Scientist: The target is BolA-like protein 3 from Cucujiformia: MTTIFRSFLTKLRQATIPTNYTKGILGKKLYCQQSPVTEEQISSILKQKYPLATNITVEDVSGGCGAMFNIFIETNDFKGLTVVKQHRNVYETLKEQIKNIHGLHVETRIPK

The starting antibody Fv, numbered sequentially along each chain, is: VH: QVQLVQSGSELKKPGASVKVSCKASGYTFTDHDMNWVRQAPGQGLEWMGWIKTSTGMPTYAQGFTGRFVFSLDTSVSTAYLQISSLKAEDTAVYYCARTLIDKEVGYGTPLGMDVWGQGTTVTVSS VL: DIQMTQSPSTLSASVGDRVTITCRASQSISNWLAWYQQKPGKAPKLLIYKASSLQSGVPSRFSGSGSGTEFTLTISSLQPDDFATYYCQQVMRLPFTFGQGTKLEIK

This is the structural model for those sequences.
Amino acid sequence: MTTIFRSFLTKLRQATIPTNYTKGILGKKLYCQQSPVTEEQISSILKQKYPLATNITVEDVSGGCGAMFNIFIETNDFKGLTVVKQHRNVYETLKEQIKNIHGLHVETRIPK
Amino acid sequence: QVQLVQSGSELKKPGASVKVSCKASGYTFTDHDMNWVRQAPGQGLEWMGWIKTSTGMPTYAQGFTGRFVFSLDTSVSTAYLQISSLKAEDTAVYYCARTLIDKEVGYGTPLGMDVWGQGTTVTVSS
Amino acid sequence: DIQMTQSPSTLSASVGDRVTITCRASQSISNWLAWYQQKPGKAPKLLIYKASSLQSGVPSRFSGSGSGTEFTLTISSLQPDDFATYYCQQVMRLPFTFGQGTKLEIK
Repeated sequence: MTTIFRSFLTKLRQATIPTNYTKGILGKKLYCQQSPVTEEQISSILKQKYPLATNITVEDVSGGCGAMFNIFIETNDFKGLTVVKQHRNVYETLKEQIKNIHGLHVETRIPK
Repeated sequence: QVQLVQSGSELKKPGASVKVSCKASGYTFTDHDMNWVRQAPGQGLEWMGWIKTSTGMPTYAQGFTGRFVFSLDTSVSTAYLQISSLKAEDTAVYYCARTLIDKEVGYGTPLGMDVWGQGTTVTVSS
Repeated sequence: DIQMTQSPSTLSASVGDRVTITCRASQSISNWLAWYQQKPGKAPKLLIYKASSLQSGVPSRFSGSGSGTEFTLTISSLQPDDFATYYCQQVMRLPFTFGQGTKLEIK
């Protein structure tokens, strides 16, 4: 279910919403404008880019706001690339999603 | 040179509002998200939240809801903190601080806060 | 929320001393930790990011180490300019919590 943005909240608060910050209290300590980006969306994009990856892990580290993610990718597609180039490859793959989030932490590995 | 210049100190009565400005210069404003940090008298630093400067998307820490609003005017490279219905416990120094990002990888990974405004003291007293 | 606990809360030292300040996270933060220096009436200044990387313009007597849950800031030979309050901050998870601070005083 899509969470309503804060700028929208000002108009709807006087009528209906700020569901963003009431939802943020479900064990989470953040009040946020819900991003359209999710773990599932990022994971799907990365699986399409790296179909032979041995491990893809995506974690929302913004308490469910979709504002920041930790990403781990293990794939042979990184063979012969420096760590900087491996990370750059991931950021380029996610460039459209990055426009709607605060940031990423990326870790990469080449399988043994 | 990169700098953040905040608006001057404010003396307010309970129930009033304040809007603190933070004008950036020397860098591309929309490349670095803006943090707000509170420091009550004699106390430590408290992260209030941040706003994505390219979209205006804010995220607030618990305790900074309802009365605290982050906003931007990108045409003048300025971030704002508005506090409404001021209370005595809002008395503090408020800092804006730019997110340090790792440009080596071609997109920012937040690493901390490398450039800080000078701080704006908001004093709320009857 | 990740709690950051600094020790000691206050440290007295003399010019020339080697000092170490510890920061402990309530859960692993990998190396996503920053250190700041703050002098009275001034804004904080970034010293260290990514646990051990020295910010540009910061003297080489400052160094950081650690990963996971335990981190240290070391000043190899204390100078008069180093008497200040020091804060750690985790930047792995929102909210980006600070430690409570360590005040470094002249002995």

Colleague: All structures and outcomes here are computed, not measured by experiment.

Scientist: What does heavy-chain H32Y/V105I/T109E do to binding?

Colleague: Nothing notable is predicted, so the starting design remains the baseline. Position 32 makes no lasting contact either way. In CDR-H3, I105 lies against the target's helical H87 and Y91, as valine does. E109 gives up threonine's hydrogen bonds to target Y91 and the L104 backbone, and rests against H105 instead. Heavy-chain P110 loses its backbone hydrogen bond to target H105.

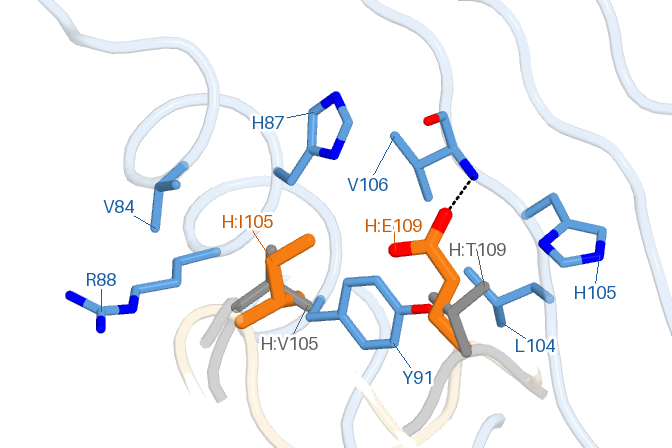
Heavy-chain V105I/T109E near target H87, Y91 and H105, with old side chains gray, new ones orange and target residues blue. Dashes in these pictures mark polar contacts in a single prediction; the discussion ignores those that don't recur across predictions.

Scientist: Verdict on heavy-chain D33S/G108D with light-chain W32F?

Colleague: Neutral, as modelled. S33 drops aspartate's hydrogen bond to target H102, while D108 gains a backbone hydrogen bond with target L104, so the two may offset each other. Light-chain F32 preserves tryptophan's aromatic contact with target H105.

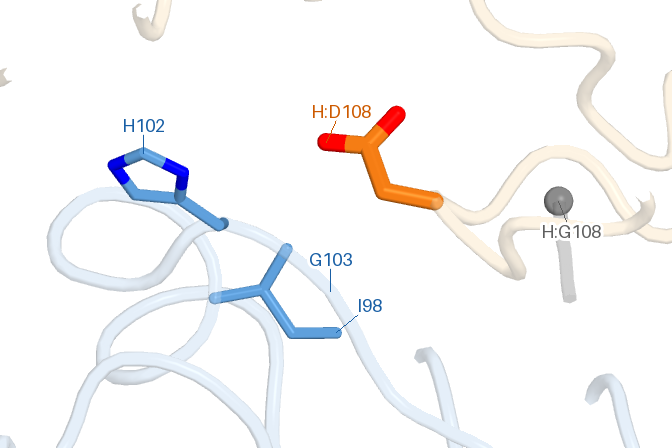
Heavy-chain G108D with target I98, H102 and G103.

Scientist: Assuming heavy-chain T55V/T59P/T109R were built, would it beat the baseline?

Colleague: Probably not; it is predicted to fall short. V55 loses only a faint contact. But in CDR-H2, T59 touches target L30 and hydrogen-bonds to H102, and proline, lacking a hydroxyl, does neither. R109 trades threonine's hydrogen bonds for contact with target L104 and H105, and the antibody repositions. Similar losses at 109 are tolerated in the first round, so I suspect the proline or arginine's bulk.

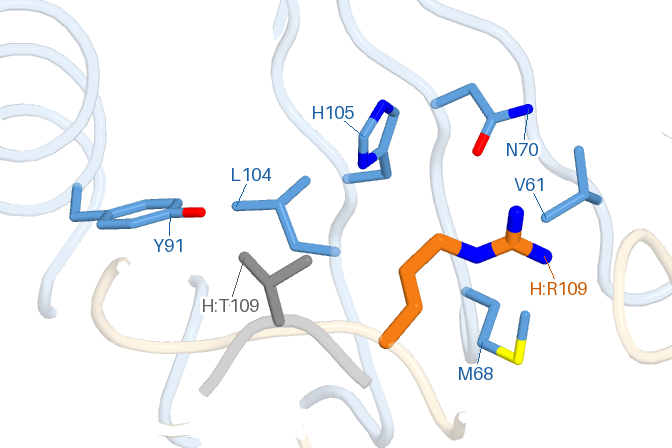
Heavy-chain T109R with target Y91, L104 and H105.

Scientist: What does heavy-chain V105I with light-chain S30K/M92N do?

Colleague: It strengthens predicted binding, and this becomes the baseline. In CDR-L3, N92 replaces methionine's glancing contacts with a hydrogen bond to target N70, a natural pairing of two amides. Light-chain K30 comes just within reach of target N70 and E107, while heavy-chain I105 keeps valine's partners. The new bond is a plausible cause, though no edit is isolated.

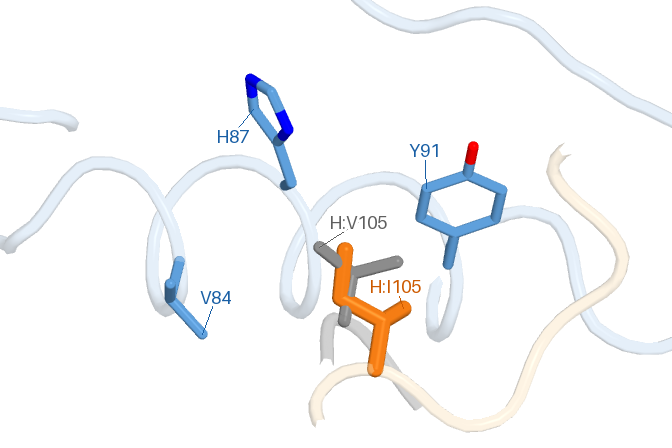
Heavy-chain V105I with target V84, H87 and Y91.

Scientist: Verdict on heavy-chain Y107L with light-chain R93S?

Colleague: Predicted to be neutral, so neither is kept. L107 loses tyrosine's contact with target Y91 and its hydrogen bond to E92. S93 still touches target V61 but forfeits arginine's salt bridge to E59. The antibody settles differently and heavy-chain P110 picks up target G103, which hardly explains why the losses cost so little.

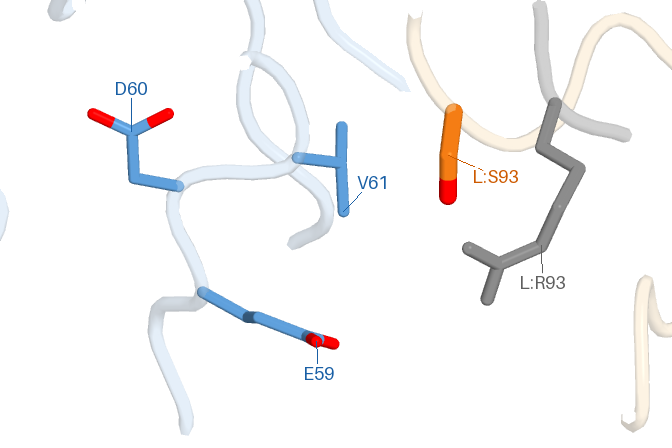
Light-chain R93S with target E59, D60 and V61.

Scientist: Would heavy-chain D33L/I105N outdo the baseline?

Colleague: Probably not; they come out even in the predictions. L33 leans on target H102 where aspartate hydrogen-bonds to it. N105 gives up isoleucine's contact with target Y91 but hydrogen-bonds to H87. With the binding position altered, heavy-chain W50 also loses its bond to target H102. Polar and nonpolar contacts seem partly interchangeable here.

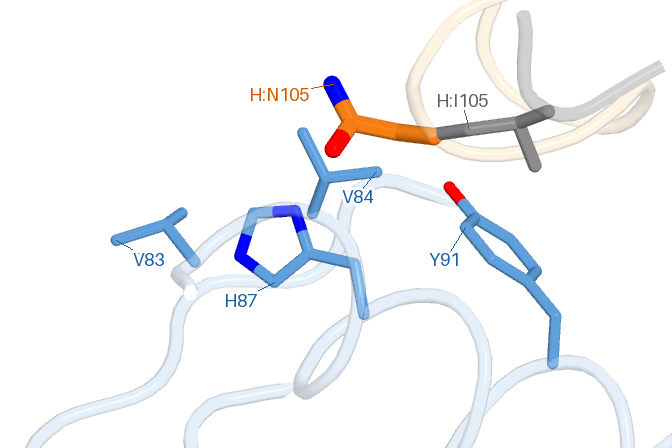
Heavy-chain I105N with target V84, H87 and Y91, the old binder laid onto the new pose.

Scientist: How does heavy-chain D33S/Y107F affect binding?

Colleague: Modelled binding holds steady. S33 again gives up the bond to target H102. F107, without the hydroxyl, cannot bond to target E92 and only grazes Y91 and I98. Heavy-chain K52 and P110 gain contacts with target H102 and G103 respectively, perhaps compensating.

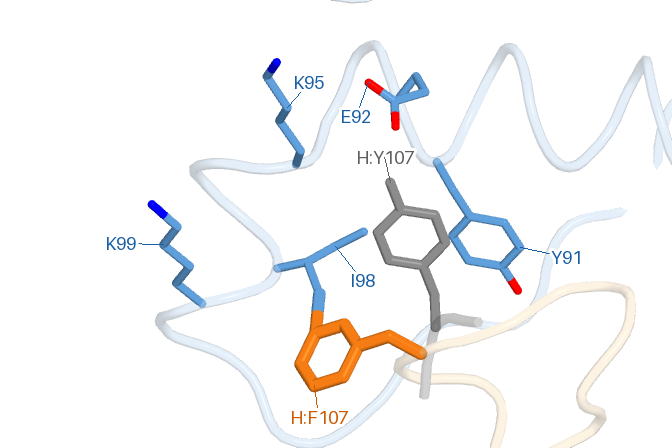
Heavy-chain Y107F with target Y91, E92 and I98.

Scientist: Verdict on heavy-chain L100P with light-chain F96W?

Colleague: Beneficial in the predictions, and both join the baseline. Direct contacts don't explain it: heavy-chain position 100 has no lasting contact before or after, and light-chain W96 touches target M68 less than phenylalanine does. Elsewhere, heavy-chain Y107 and P110 gain contact with target E92 and G103 respectively, while G108 loses a backbone bond to target L104. Proline restricts the backbone, so it may help shape CDR-H3.

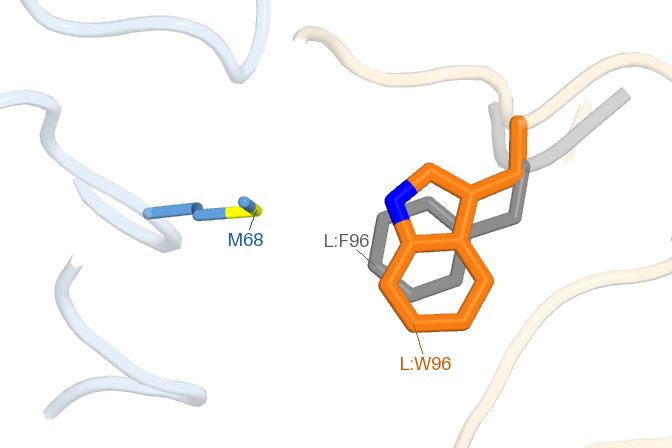
Light-chain F96W with target M68.

Scientist: If heavy-chain K52T/P110R were made, would it beat the baseline?

Colleague: No, it is predicted to fall far short, with no reliable bound arrangement. In the baseline, K52 lies along target K99 and I101 and hydrogen-bonds to the I101 backbone. P110 fits against target M68, G103 and H105. Threonine may be too short for the first job, or arginine too large and flexible for the second.

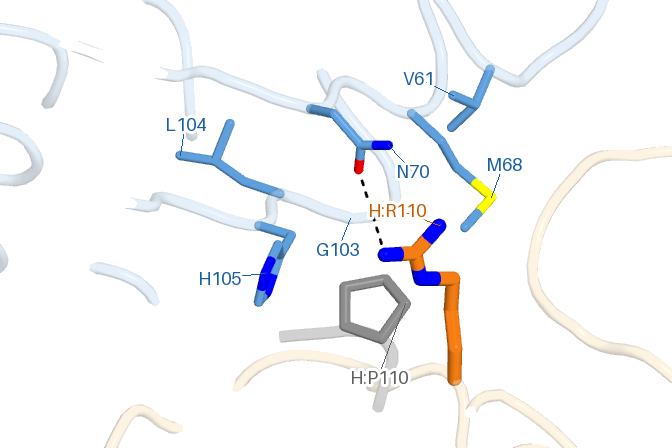
Heavy-chain P110R with target M68, G103 and H105.

Scientist: What does heavy-chain W50L/I51Y/Y107R do to binding?

Colleague: It sharply weakens predicted binding, leaving the antibody's placement uncertain. The edits remove W50, which touches target M68 and bonds to H102, and Y107, which touches target Y91, E92 and I98. I51 only brushes target H102, so a tyrosine there might instead disturb the antibody's own structure. The causes can't be separated.

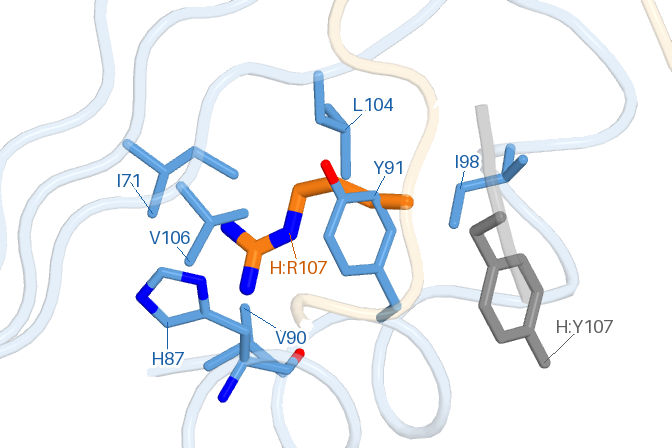
Heavy-chain Y107R with target H87, Y91 and I98, the variant laid onto the earlier design's pose.

Scientist: Verdict on light-chain W32Q/N92F?

Colleague: Computed as neutral. Q32 keeps tryptophan's contact with target H105 and adds a hydrogen bond, though heavy-chain P110 loses its own bond to that histidine. F92 rests against target N70 and bonds to it through the backbone, suggesting that asparagine's amide is not essential.

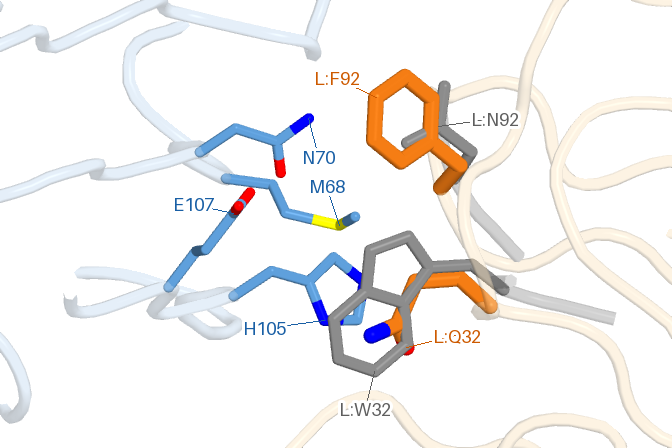
Light-chain W32Q/N92F with target N70 and H105.

Scientist: Would heavy-chain Y107K with light-chain P95Y bind better than the baseline?

Colleague: Probably not; it is expected to be weaker. K107 loses all of tyrosine's contacts, finding no lasting partner even in acidic target E92. Light-chain Y95 replaces proline's fit against target K29 and L30 with a hydrogen bond to the K29 backbone, and the antibody moves. Since L107 also loses contact in a neutral round, lysine's charge or the missing proline may matter more.

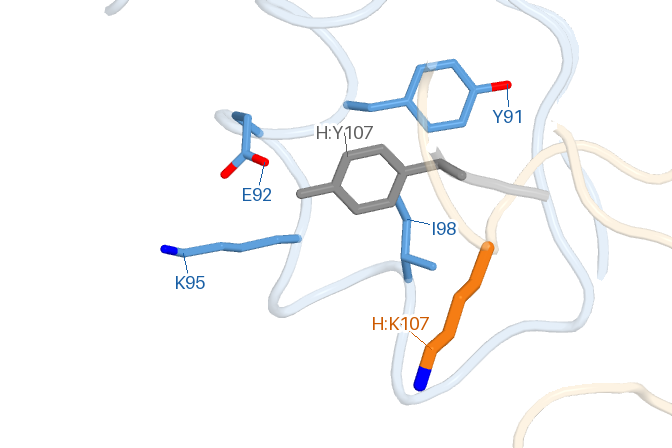
Heavy-chain Y107K with target Y91, E92 and I98.

Scientist: What do heavy-chain D33K/E104L and light-chain W32V do together?

Colleague: They greatly weaken modelled binding. K33 gains contact with target H102 and bonds to its backbone, and V32 still touches target H105. L104 keeps glutamate's backbone bond to target R88 but loses V84, and heavy-chain P110 loses its bond to target H105. That hardly explains so large a drop. Charge might: the edits remove two acids and add a lysine facing a surface that carries R88 and K99.

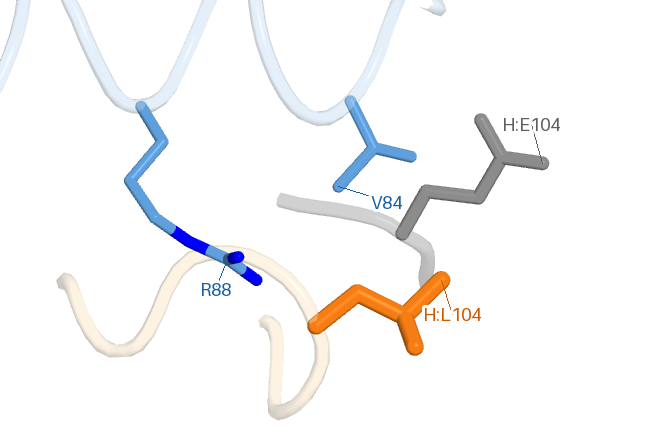
Heavy-chain E104L with target V84 and R88.

Scientist: Verdict on heavy-chain G108L/T109I?

Colleague: Predicted to be beneficial, and the pair enters the baseline. I109 exchanges threonine's hydrogen bond to target Y91 for nonpolar contact with it. L108 skims target Y91, as glycine does, and now H102 too. Isoleucine keeps threonine's branched shape, and more hydrocarbon beside an aromatic ring could be favorable, although the credit belongs to the pair.

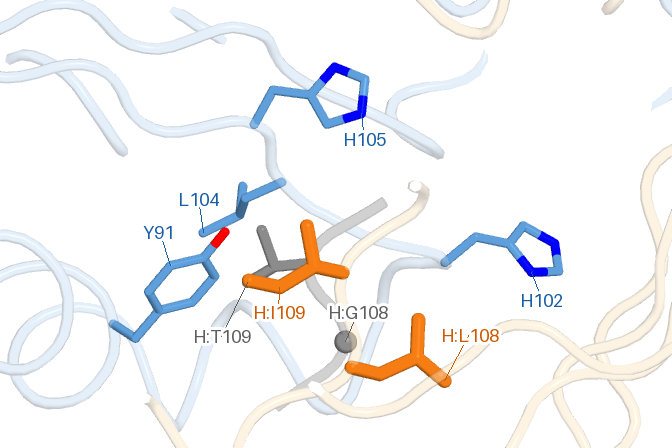
Heavy-chain G108L/T109I with target Y91, H102, L104 and H105.

Scientist: Assuming heavy-chain W50L/M57N were built, would it beat the baseline?

Colleague: Probably not; they are predicted to be even. L50 still touches target H102 but loses the hydrogen bond and the M68 contact, while light-chain W96 closes in on target M68. N57 leaves methionine's partner, target I101, and brushes Q33. This suggests W50L alone doesn't account for the earlier collapse, though the baseline has changed since.

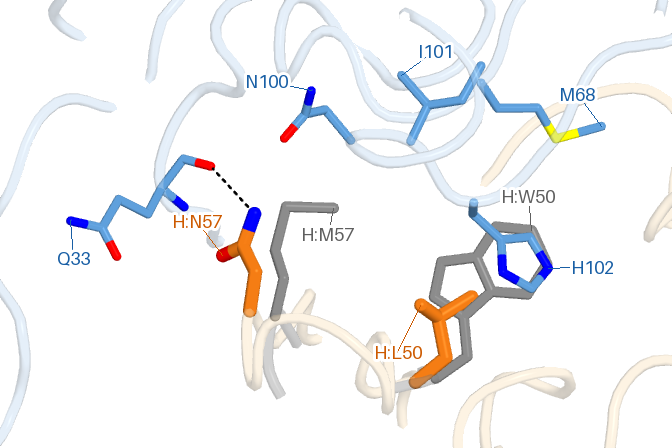
Heavy-chain W50L/M57N with target Q33, M68, I101 and H102.

Scientist: What does heavy-chain M57K/Y107G with light-chain W32N do?

Colleague: It weakens predicted binding. K57 swaps target I101 for Q33, and G107 retains only a trace of contact with target Y91. Light-chain N32 keeps target H105 and adds a hydrogen bond. Heavy-chain W50, K52 and T59 each lose an interaction, despite gains at D33 and L108. A loosened CDR-H2 or a more flexible CDR-H3 could be responsible.

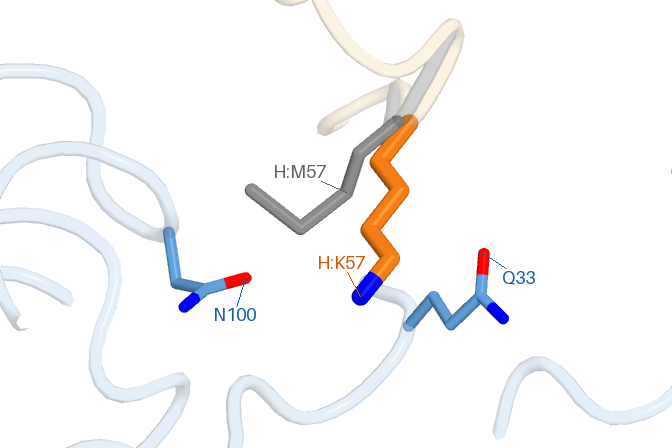
Heavy-chain M57K with target Q33 and N100, the old binder laid onto the new pose.

Scientist: Which design comes out best overall?

Colleague: The one carrying heavy-chain L100P/V105I/G108L/T109I and light-chain S30K/M92N/F96W. It is predicted to bind far better than the start, with a confidently modelled interface: VH: QVQLVQSGSELKKPGASVKVSCKASGYTFTDHDMNWVRQAPGQGLEWMGWIKTSTGMPTYAQGFTGRFVFSLDTSVSTAYLQISSLKAEDTAVYYCARTPIDKEIGYLIPLGMDVWGQGTTVTVSS VL: DIQMTQSPSTLSASVGDRVTITCRASQSIKNWLAWYQQKPGKAPKLLIYKASSLQSGVPSRFSGSGSGTEFTLTISSLQPDDFATYYCQQVNRLPWTFGQGTKLEIK

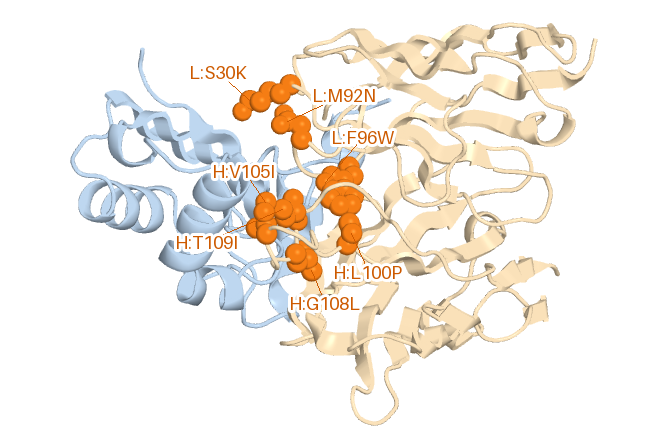
The final complex, with the target pale blue, the binder pale orange and side chains that differ from the start as orange spheres.

Scientist: What does this target want from a binder?

Colleague: The predictions favor nonpolar side chains around the target's helical Y91, here heavy-chain I105, L108 and I109, with Y107 reaching target E92. They favor keeping heavy-chain K52 and T59 at the target's I101–H102 loop, and compact P110 against target M68 and H105. In the light chain, they favor a hydrogen bond from position 92 to target N70, and L94 and P95 against target L30. Heavy-chain P100 and light-chain W96 may help indirectly.

There is latitude too: heavy-chain 33 tolerates serine or leucine, 50 leucine and 107 leucine or phenylalanine, while light-chain 32 tolerates phenylalanine or glutamine. The predictions argue against adding lysine or arginine at heavy-chain 33, 57, 107, 109 or 110, and against losing acidic heavy-chain E104 or light-chain P95. Each of those edits comes with others, so the warnings apply most firmly to the combinations.